Biochemist: The target is a ubiquitin-like domain-containing protein from Paenibacillaceae: MIFLYVYEQGNPPALCLPVNPEDKWAEFKQVIGGLYKLNADEAKMTYFDEPFTPQDDRTLAELGIKHKGLLKIVG

The starting antibody Fv, numbered sequentially along each chain: VH: QVQLVQSGAEVKKPGSSVKVSCKASGYTKLLKVSNWVRQAPGQGLEWMGRIHIDSGSTDYNGKFKGRVTITADKSTSTAYMELSSLRSEDTAVYYCARNLRLLYFPAYWGQGTLVTVSS VL: DIVMTQTPLSLPVTPGEPASISCRSSKSLEDDLGGQQLYWYLQKPGQSPQLLIYQVSLRASGVPDRFSGSGSGTDFTLKISRVEAEDVGVYYCAQLGVDSLTFGGGTKVEIK

Predicted structure:
């Protein structure tokens, strides 16, 4: 288990989520969509301020997400 | 809807073992961690350990070192907790709990299993 | 090892009045980015525990907005703005670590 920070730009504070790096983006993005009441398929994101363009069939680990990572929703 | 159904109440003698099962049904695909928590009569909640059902990875409360074994059968979405070398102090209700969809804190709880340890 | 201490142990309330429950950790739960893994559960008489609050302040699905969580560091609070009869039971705070979970001792809320 790792802790992942998720932050919606302009909407502090960040959430610290207990997640598993083996989980797939397809399901995890819907958790983000529910928490922030947004369309997860259309959300623009960065990871440590770099563009983040994830694939549904990839795990969080395969996408490079690590313990205390910072995922930002920017549009 | 998610349901966690545990095995029935048991009466055990000191020195024996008990194995409690917890089967999840409903939309369980994303409920991959099973926690085990016990509650002695009139007492609070005490975490025993957890298992990631798919990987078999476990974490244990050190208080129970060597006496608790947590296992899972991913094909049936069932977790098991076995407590050995039972003492009268192990008399408690034993709960399983599953995570909230991909967020790994306890959210869905089983009905509890009373284990009574007496001579 | 983190110890979670709840006060009061017993909280008699009059229906319609507010209630406040304190949870204190032996170590700060706040990490260097401000994240805190604090949770609240309710165990109604004769029932299993149920999740009320996750991540200090987020209500679980179906939990009424009269329940609110707050706090940081070592001091956390659960508030019930107007207690109802169905709110009776034992409230537990919990701290989640990477490889551990620790409950507070509980606070029994009852109608006086």
């Amino acid at each position: 288990m790792i802790f992942l920070y998720v932050y919606e730009q302009g909407n502090p504070p960040a959430l610290c989520l207990p997640v598993n790096p083996e989980d797939k983006w397809a399901e995890f993005k819907q958790v983000i969509g529910g928490l922030y009441k947004l369309n997860a398929d259309e959300a623009k994101m960065t990871y440590f301020d770099e563009p983040f363009t994830p694939q549904d069939d990839r795990t969080l680990a395969e996408l490079g997400i690590k313990h205390k990572g910072l995922l930002k929703i920017v549009g | 809807q998610v349901q966690l159904v545990q095995s029935g109440a048991e009466v055990k003698k000191p020195g024996s073992s008990v194995k409690v099962s917890c089967k999840a049904s409903g939309y369980t695909k994303l409920l991959k961690v099973s926690n085990w928590v016990r509650q002695a009569p009139g007492q609070g909640l005490e975490w025993m350990g957890r298992i990631h059902i798919d990987s078999g990875s476990t974490d244990y409360n050190g208080k129970f070192k060597g006496r608790v074994t947590i296992t899972a059968d991913k094909s049936t979405s069932t977790a098991y907790m076995e407590l050995s070398s039972l003492r009268s102090e192990d008399t408690a209700v034993y709960y399983c709990a599953r995570n909230l969809r991909l967020l790994y804190f306890p959210a869905y709880w089983g009905q509890g299993t009373l284990v009574t340890v007496s001579s | 090892d983190i110890v979670m201490t709840q006060t009061p142990l017993s909280l008699p309330v009059t229906p319609g009045e507010p209630a406040s429950i304190s949870c204190r950790s032996s170590k700060s739960l706040e990490d260097d980015l401000g994240g805190q893994q604090l949770y609240w559960y309710l165990q109604k008489p004769g029932q299993s525990p149920q999740l009320l609050i996750y991540q200090v302040s987020l209500r679980a699905s179906g939990v009424p907005d009269r329940f609110s969580g707050s706090g940081s560091g070592t001091d956390f609070t659960l508030k019930i703005s107007r207690v109802e009869a169905e709110d009776v039971g034992v409230y537990y705070c919990a701290q989640l670590g990477v490889d551990s979970l620790t409950f507070g001792g509980g606070t029994k809320v009852e109608i006086k």

All structures and outcomes here are computed predictions, untested by experiment.

What happens with glutamine in place of heavy-chain Tyr104 and tryptophan in place of light-chain Gln37?

Structural biologist: Predicted binding is greatly reduced. Tyr104, in CDR-H3, rests against target Met1, Pro18 and Asn20, hydrogen-bonds to Asp23 and pairs backbones with Pro18. Gln37, in CDR-L1, touches target Phe3 and bonds to the Cys16 backbone. The mutant cannot be placed reliably, so lost aromatic packing and crowding by tryptophan are only possibilities.

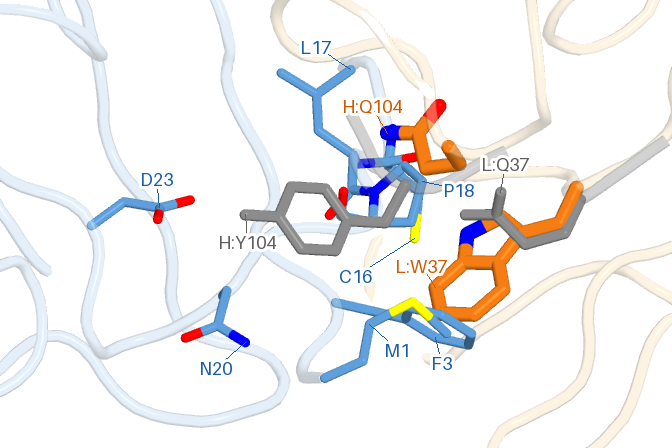
Heavy-chain Gln104 and light-chain Trp37 overlaid on the earlier pose near target Phe3, Pro18 and Asp23, with old side chains gray, new ones orange and target residues blue. In every panel, a dashed line is a polar contact in that particular model; the description keeps to bonds found in a majority of the models.

Biochemist: And glycine in place of heavy-chain Phe105, with arginine in place of light-chain Gln55?

Structural biologist: That is predicted to be very damaging, leaving no trustworthy arrangement. Glycine removes a ring lying against target Pro18, while the longer, charged arginine may fail to reproduce glutamine's hydrogen bond to the target Cys16 backbone.

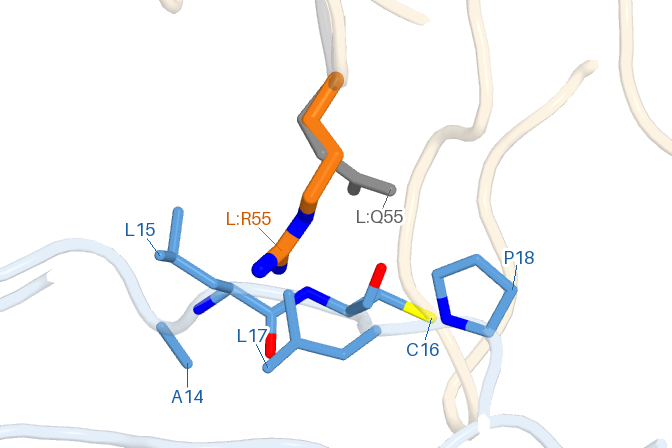
Light-chain Arg55 overlaid on the earlier pose near target Leu15 and Cys16.

Biochemist: What about aspartate in place of heavy-chain Leu103, serine in place of light-chain Asp31 and histidine in place of light-chain Leu33?

Structural biologist: Predicted binding falls sharply. Both light-chain positions still reach target Tyr5, and histidine adds target Leu70. But position 103 trades target Leu17 and Val31 for Pro18, and heavy-chain Tyr104 loses its hydrogen bonds. A carboxylate probably suits that hydrophobic patch poorly.

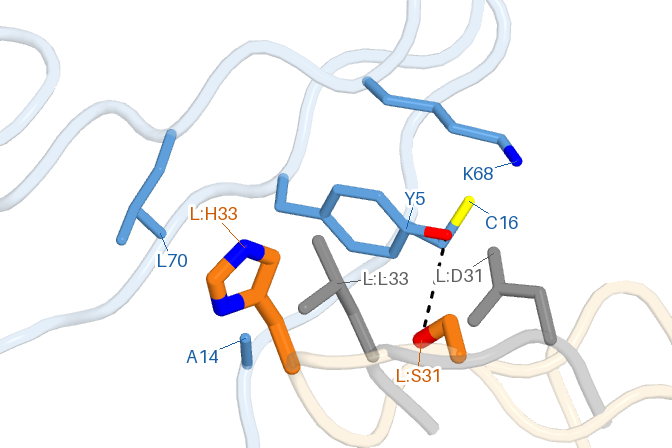
Light-chain Ser31 and His33 with target Tyr5, Lys68 and Leu70.

Biochemist: Phenylalanine in place of heavy-chain Lys29, and threonine in place of light-chain Gly97?

Structural biologist: These are predicted to be tolerated, without improvement, so neither is kept. Phenylalanine meets target Glu27, where lysine has no stable contact. Threonine, like glycine, only grazes target Met1 and Phe3.

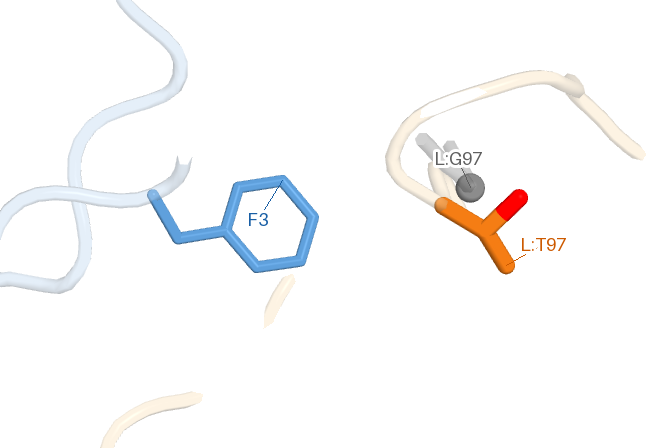
Light-chain Thr97 with target Phe3.

Biochemist: How about tryptophan in place of heavy-chain Leu30, with phenylalanine in place of both heavy-chain Leu102 and light-chain Leu58?

Structural biologist: Predicted binding is much reduced, and the mutant's placement is uncertain. Leu30 contacts target Glu27, Leu58 contacts target Leu15, and Leu102 nestles among target Asp23, Glu27, Phe28 and Val31. Larger, rigid rings may not fit.

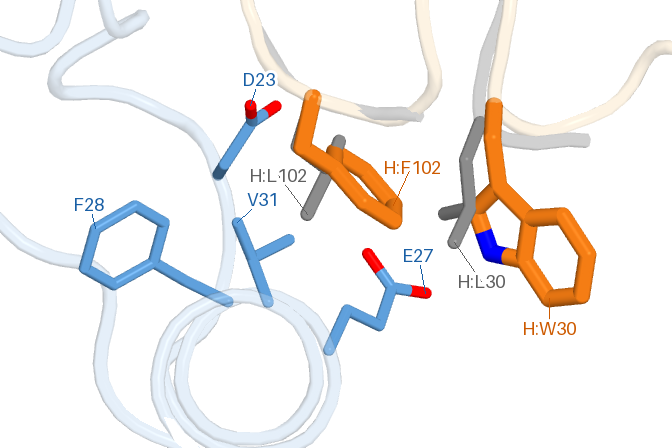
Heavy-chain Trp30 and Phe102 with target Glu27, Phe28 and Val31.

Biochemist: Aspartate in place of heavy-chain Lys32, and serine in place of light-chain Leu58?

Structural biologist: The pair is predicted to be strongly damaging. Lysine's salt bridge to target Asp23 gives way to neighbouring negative charges, which presumably repel. The small serine also retains little of leucine's contact with target Leu15.

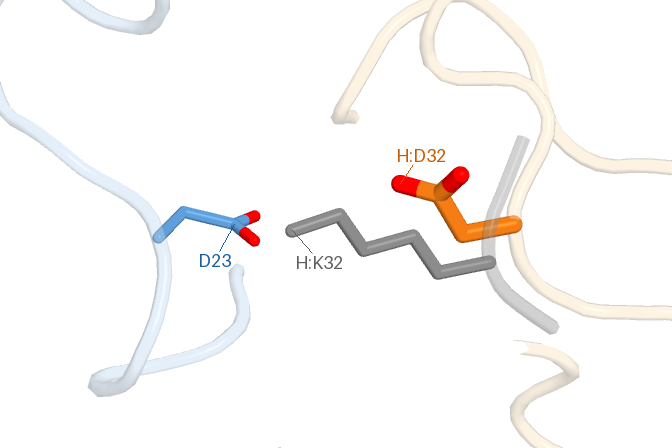
Heavy-chain Asp32 with target Asp23.

Biochemist: Suppose phenylalanine in place of heavy-chain Leu102 comes with glutamine in place of light-chain Gly35?

Structural biologist: Predicted binding drops steeply, with no dependable pose. Gly35 only brushes target Tyr5 and Cys16. Both Phe102 mutants fare badly, suggesting that the target helix around Phe28 prefers leucine, though neither isolates that substitution.

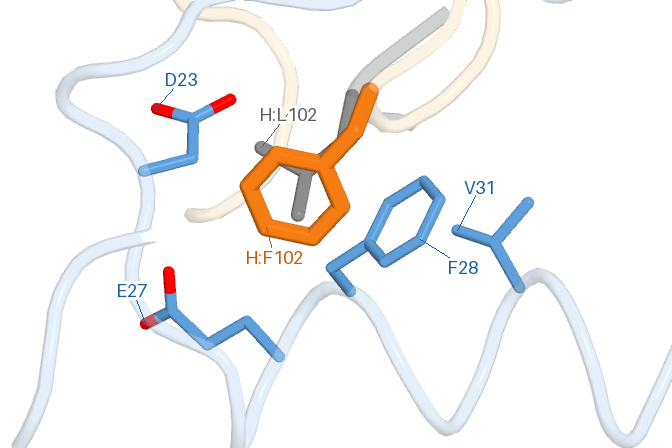
Heavy-chain Phe102 with target Asp23, Glu27, Phe28 and Val31.

Biochemist: And threonine in place of heavy-chain Leu103, with isoleucine in place of light-chain Leu33?

Structural biologist: This is predicted to be severely damaging. Like aspartate, threonine leaves target Leu17 and Val31 for Pro18, and heavy-chain Tyr104 loses its bond to target Asp23. Threonine is neutral, so the shared problem may be losing leucine's hydrophobic reach. Isoleucine also gives up target Tyr5.

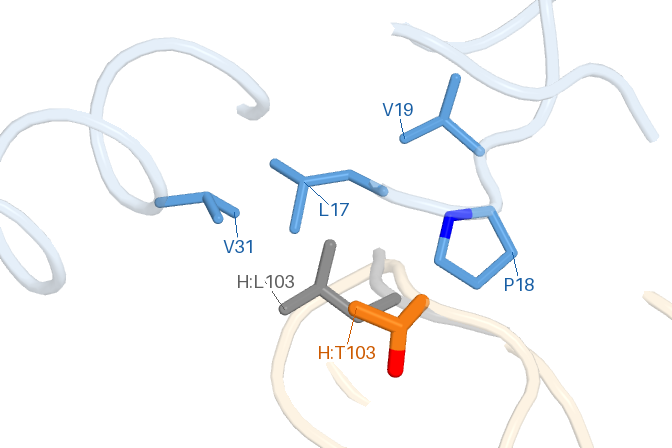
Heavy-chain Thr103 with target Leu17, Pro18 and Val31.

Biochemist: In the light chain, what about aspartate in place of Gly34, phenylalanine in place of Leu38 and threonine in place of Gly97?

Structural biologist: Predicted binding is improved, making this mutant the running best. Where glycine skims target Tyr5, aspartate hydrogen-bonds to it and forms a salt bridge with target Lys68. Nearby, light-chain Gln36 gains packing against target Leu15 and bonds to the Ala14 and Cys16 backbones. Position 38 still lacks a stable contact and 97 stays marginal, so the new CDR-L1 contacts plausibly explain the gain, though Phe38 could help shape the loop.

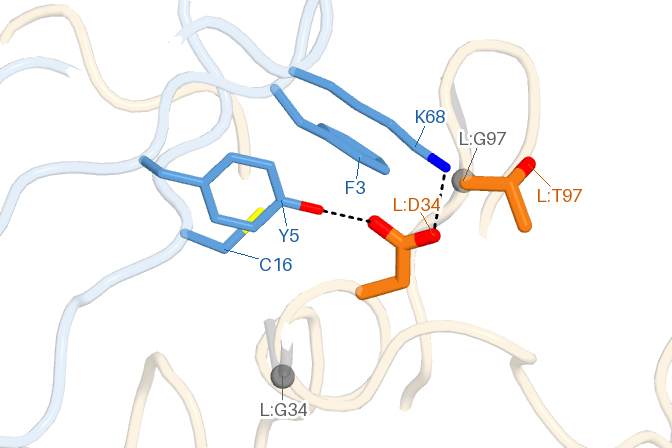
Light-chain Asp34 and Thr97 near target Phe3, Tyr5 and Lys68, with the old binder overlaid on the new pose.

Biochemist: Lysine in place of heavy-chain Leu102, and serine in place of heavy-chain Tyr104?

Structural biologist: Against the new running best, predicted binding is greatly reduced, and no convincing complex emerges. Lysine would bring charge beside target Phe28 and Val31, while serine is probably too short to replace tyrosine against target Met1, Val19 and Asn20.

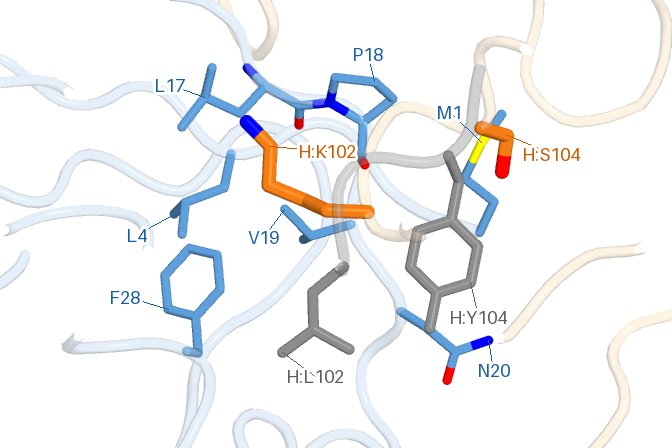
Heavy-chain Lys102 and Ser104 overlaid on the earlier pose near target Met1, Pro18 and Phe28.

Biochemist: What of histidine in place of heavy-chain Lys29, tryptophan in place of light-chain Asp34 and asparagine in place of light-chain Val98?

Structural biologist: Together they are predicted to be highly damaging. In the running best, Lys29 forms a salt bridge with target Glu27, Asp34 engages target Tyr5 and Lys68, and Val98 leans on target Phe3. Each replacement makes only glancing contact, so any could contribute.

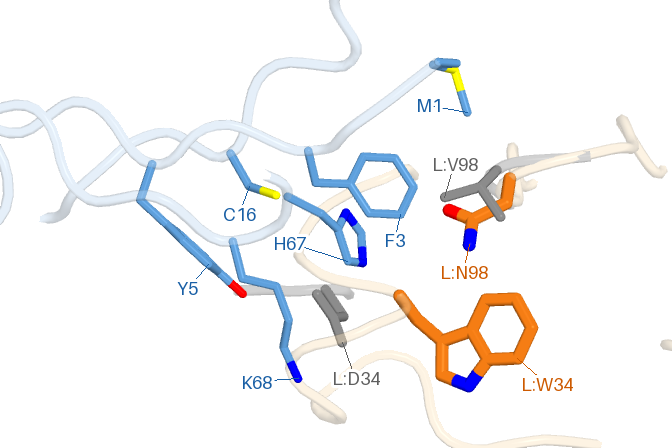
Light-chain Trp34 and Asn98 with target Phe3, Tyr5 and Lys68.

Biochemist: In the light chain, valine in place of Leu33, histidine in place of Tyr39 and isoleucine in place of Thr97?

Structural biologist: Predicted binding is far lower, and the geometry is unresolved. Shorter valine might lose leucine's packing against target Tyr5 and Ala14. Tyr39 and Thr97 scarcely reach the target, so their contacts explain little.

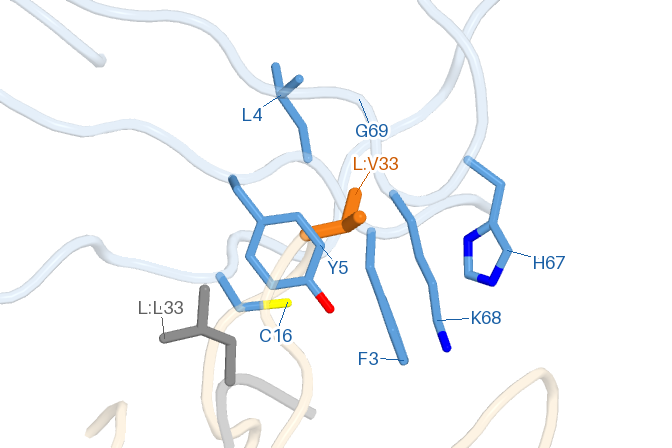
Light-chain Val33 overlaid on the earlier pose near target Phe3 and Tyr5.

Biochemist: And asparagine in place of both heavy-chain Ser57 and light-chain Gln37?

Structural biologist: That is predicted to be advantageous, and both join the running best. Asn57 gains a faint contact with target Glu22. Asn37 keeps target Phe3 but loses Pro18 and the Cys16 backbone bond. Light-chain Asp31 gains contacts with target Phe3, Tyr5 and Lys68, while light-chain Asp34 loses its bonds to the latter two. These exchanges do not clearly explain the gain.

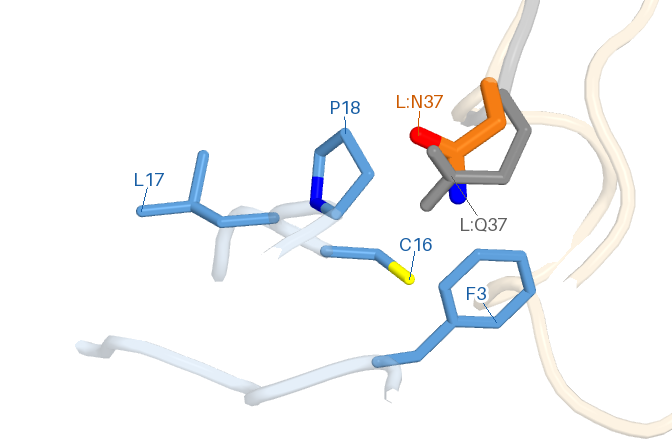
Light-chain Asn37 with target Phe3, Cys16 and Pro18.

Biochemist: In the heavy chain, asparagine in place of His52 and proline in place of Ile53?

Structural biologist: Predicted binding improves, and both are carried forward. Asn52 preserves the hydrogen bond to target Asn20, with less packing. Pro53, like isoleucine, makes no lasting contact, but may reshape CDR-H2: heavy-chain Asp54 now bonds to target Asn20 and touches Glu22, albeit near the like-charged Asp23. Some light-chain contacts with target Phe3 and Tyr5 disappear.

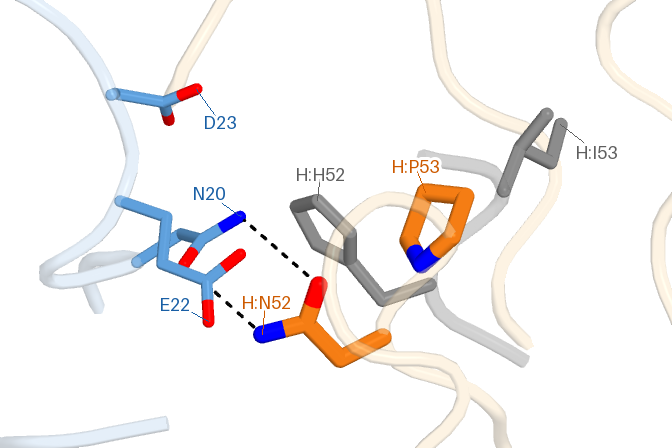
Heavy-chain Asn52 and Pro53 with target Asn20, Glu22 and Asp23.

Biochemist: What about asparagine in place of heavy-chain Leu30 and histidine in place of heavy-chain Asn52?

Structural biologist: Predicted binding is essentially unchanged, so the running best stands. Position 30 largely lets go of target Glu27. Histidine keeps the bond to target Asn20 and adds packing, while heavy-chain Asp54 loses target Asn20 and Glu22. Neither Leu30 nor Asn52 appears essential.

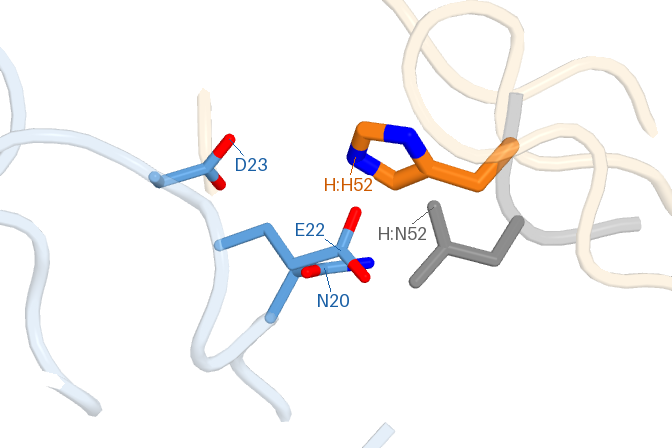
Heavy-chain His52 with target Asn20, Glu22 and Asp23.

Biochemist: Which design is best overall?

Structural biologist: The one with heavy-chain Asn52, Pro53 and Asn57 and light-chain Asp34, Asn37, Phe38 and Thr97, whose predicted binding is greatly improved over the start: VH: QVQLVQSGAEVKKPGSSVKVSCKASGYTKLLKVSNWVRQAPGQGLEWMGRINPDSGNTDYNGKFKGRVTITADKSTSTAYMELSSLRSEDTAVYYCARNLRLLYFPAYWGQGTLVTVSS VL: DIVMTQTPLSLPVTPGEPASISCRSSKSLEDDLDGQNFYWYLQKPGQSPQLLIYQVSLRASGVPDRFSGSGSGTDFTLKISRVEAEDVGVYYCAQLTVDSLTFGGGTKVEIK

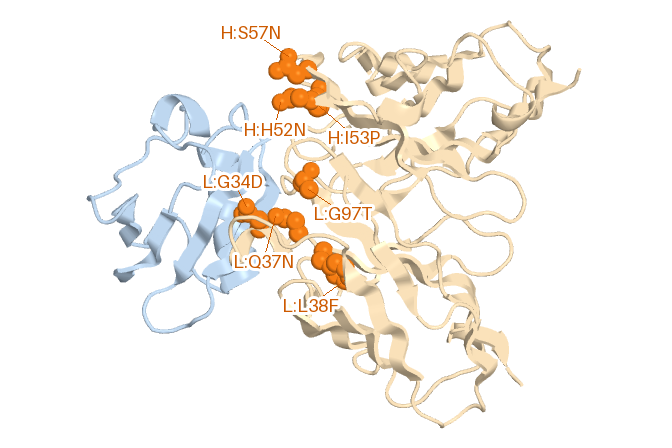
The final complex, with the target pale blue, the binder pale orange and substituted side chains as orange spheres.

Biochemist: What does this target want from a binder?

Structural biologist: The predictions favor a hydrophobic CDR-H3: leucines at heavy-chain 102 and 103 against target Leu17, Phe28 and Val31, and tyrosine at 104 bonding to target Pro18 and Asp23. Around it they favor complementary charges, with heavy-chain Lys29 and Lys32 facing target Glu27 and Asp23, and light-chain Asp31 and Asp34 both pairing with target Lys68 in the final model.

They also favor hydrogen bonds from heavy-chain 52 to target Asn20 and from light-chain Gln36 and Gln55 to the target backbone around Cys16. Aliphatic light-chain Leu33, Leu96 and Val98 cover target Tyr5, Pro18 and Phe3, respectively.

Because the substitutions come in groups, individual effects are inferred, but the predictions argue against a ring or charge at heavy-chain 102, smaller polar residues at 103 or 104, an acid at 32, and beta-branched residues at light-chain 33.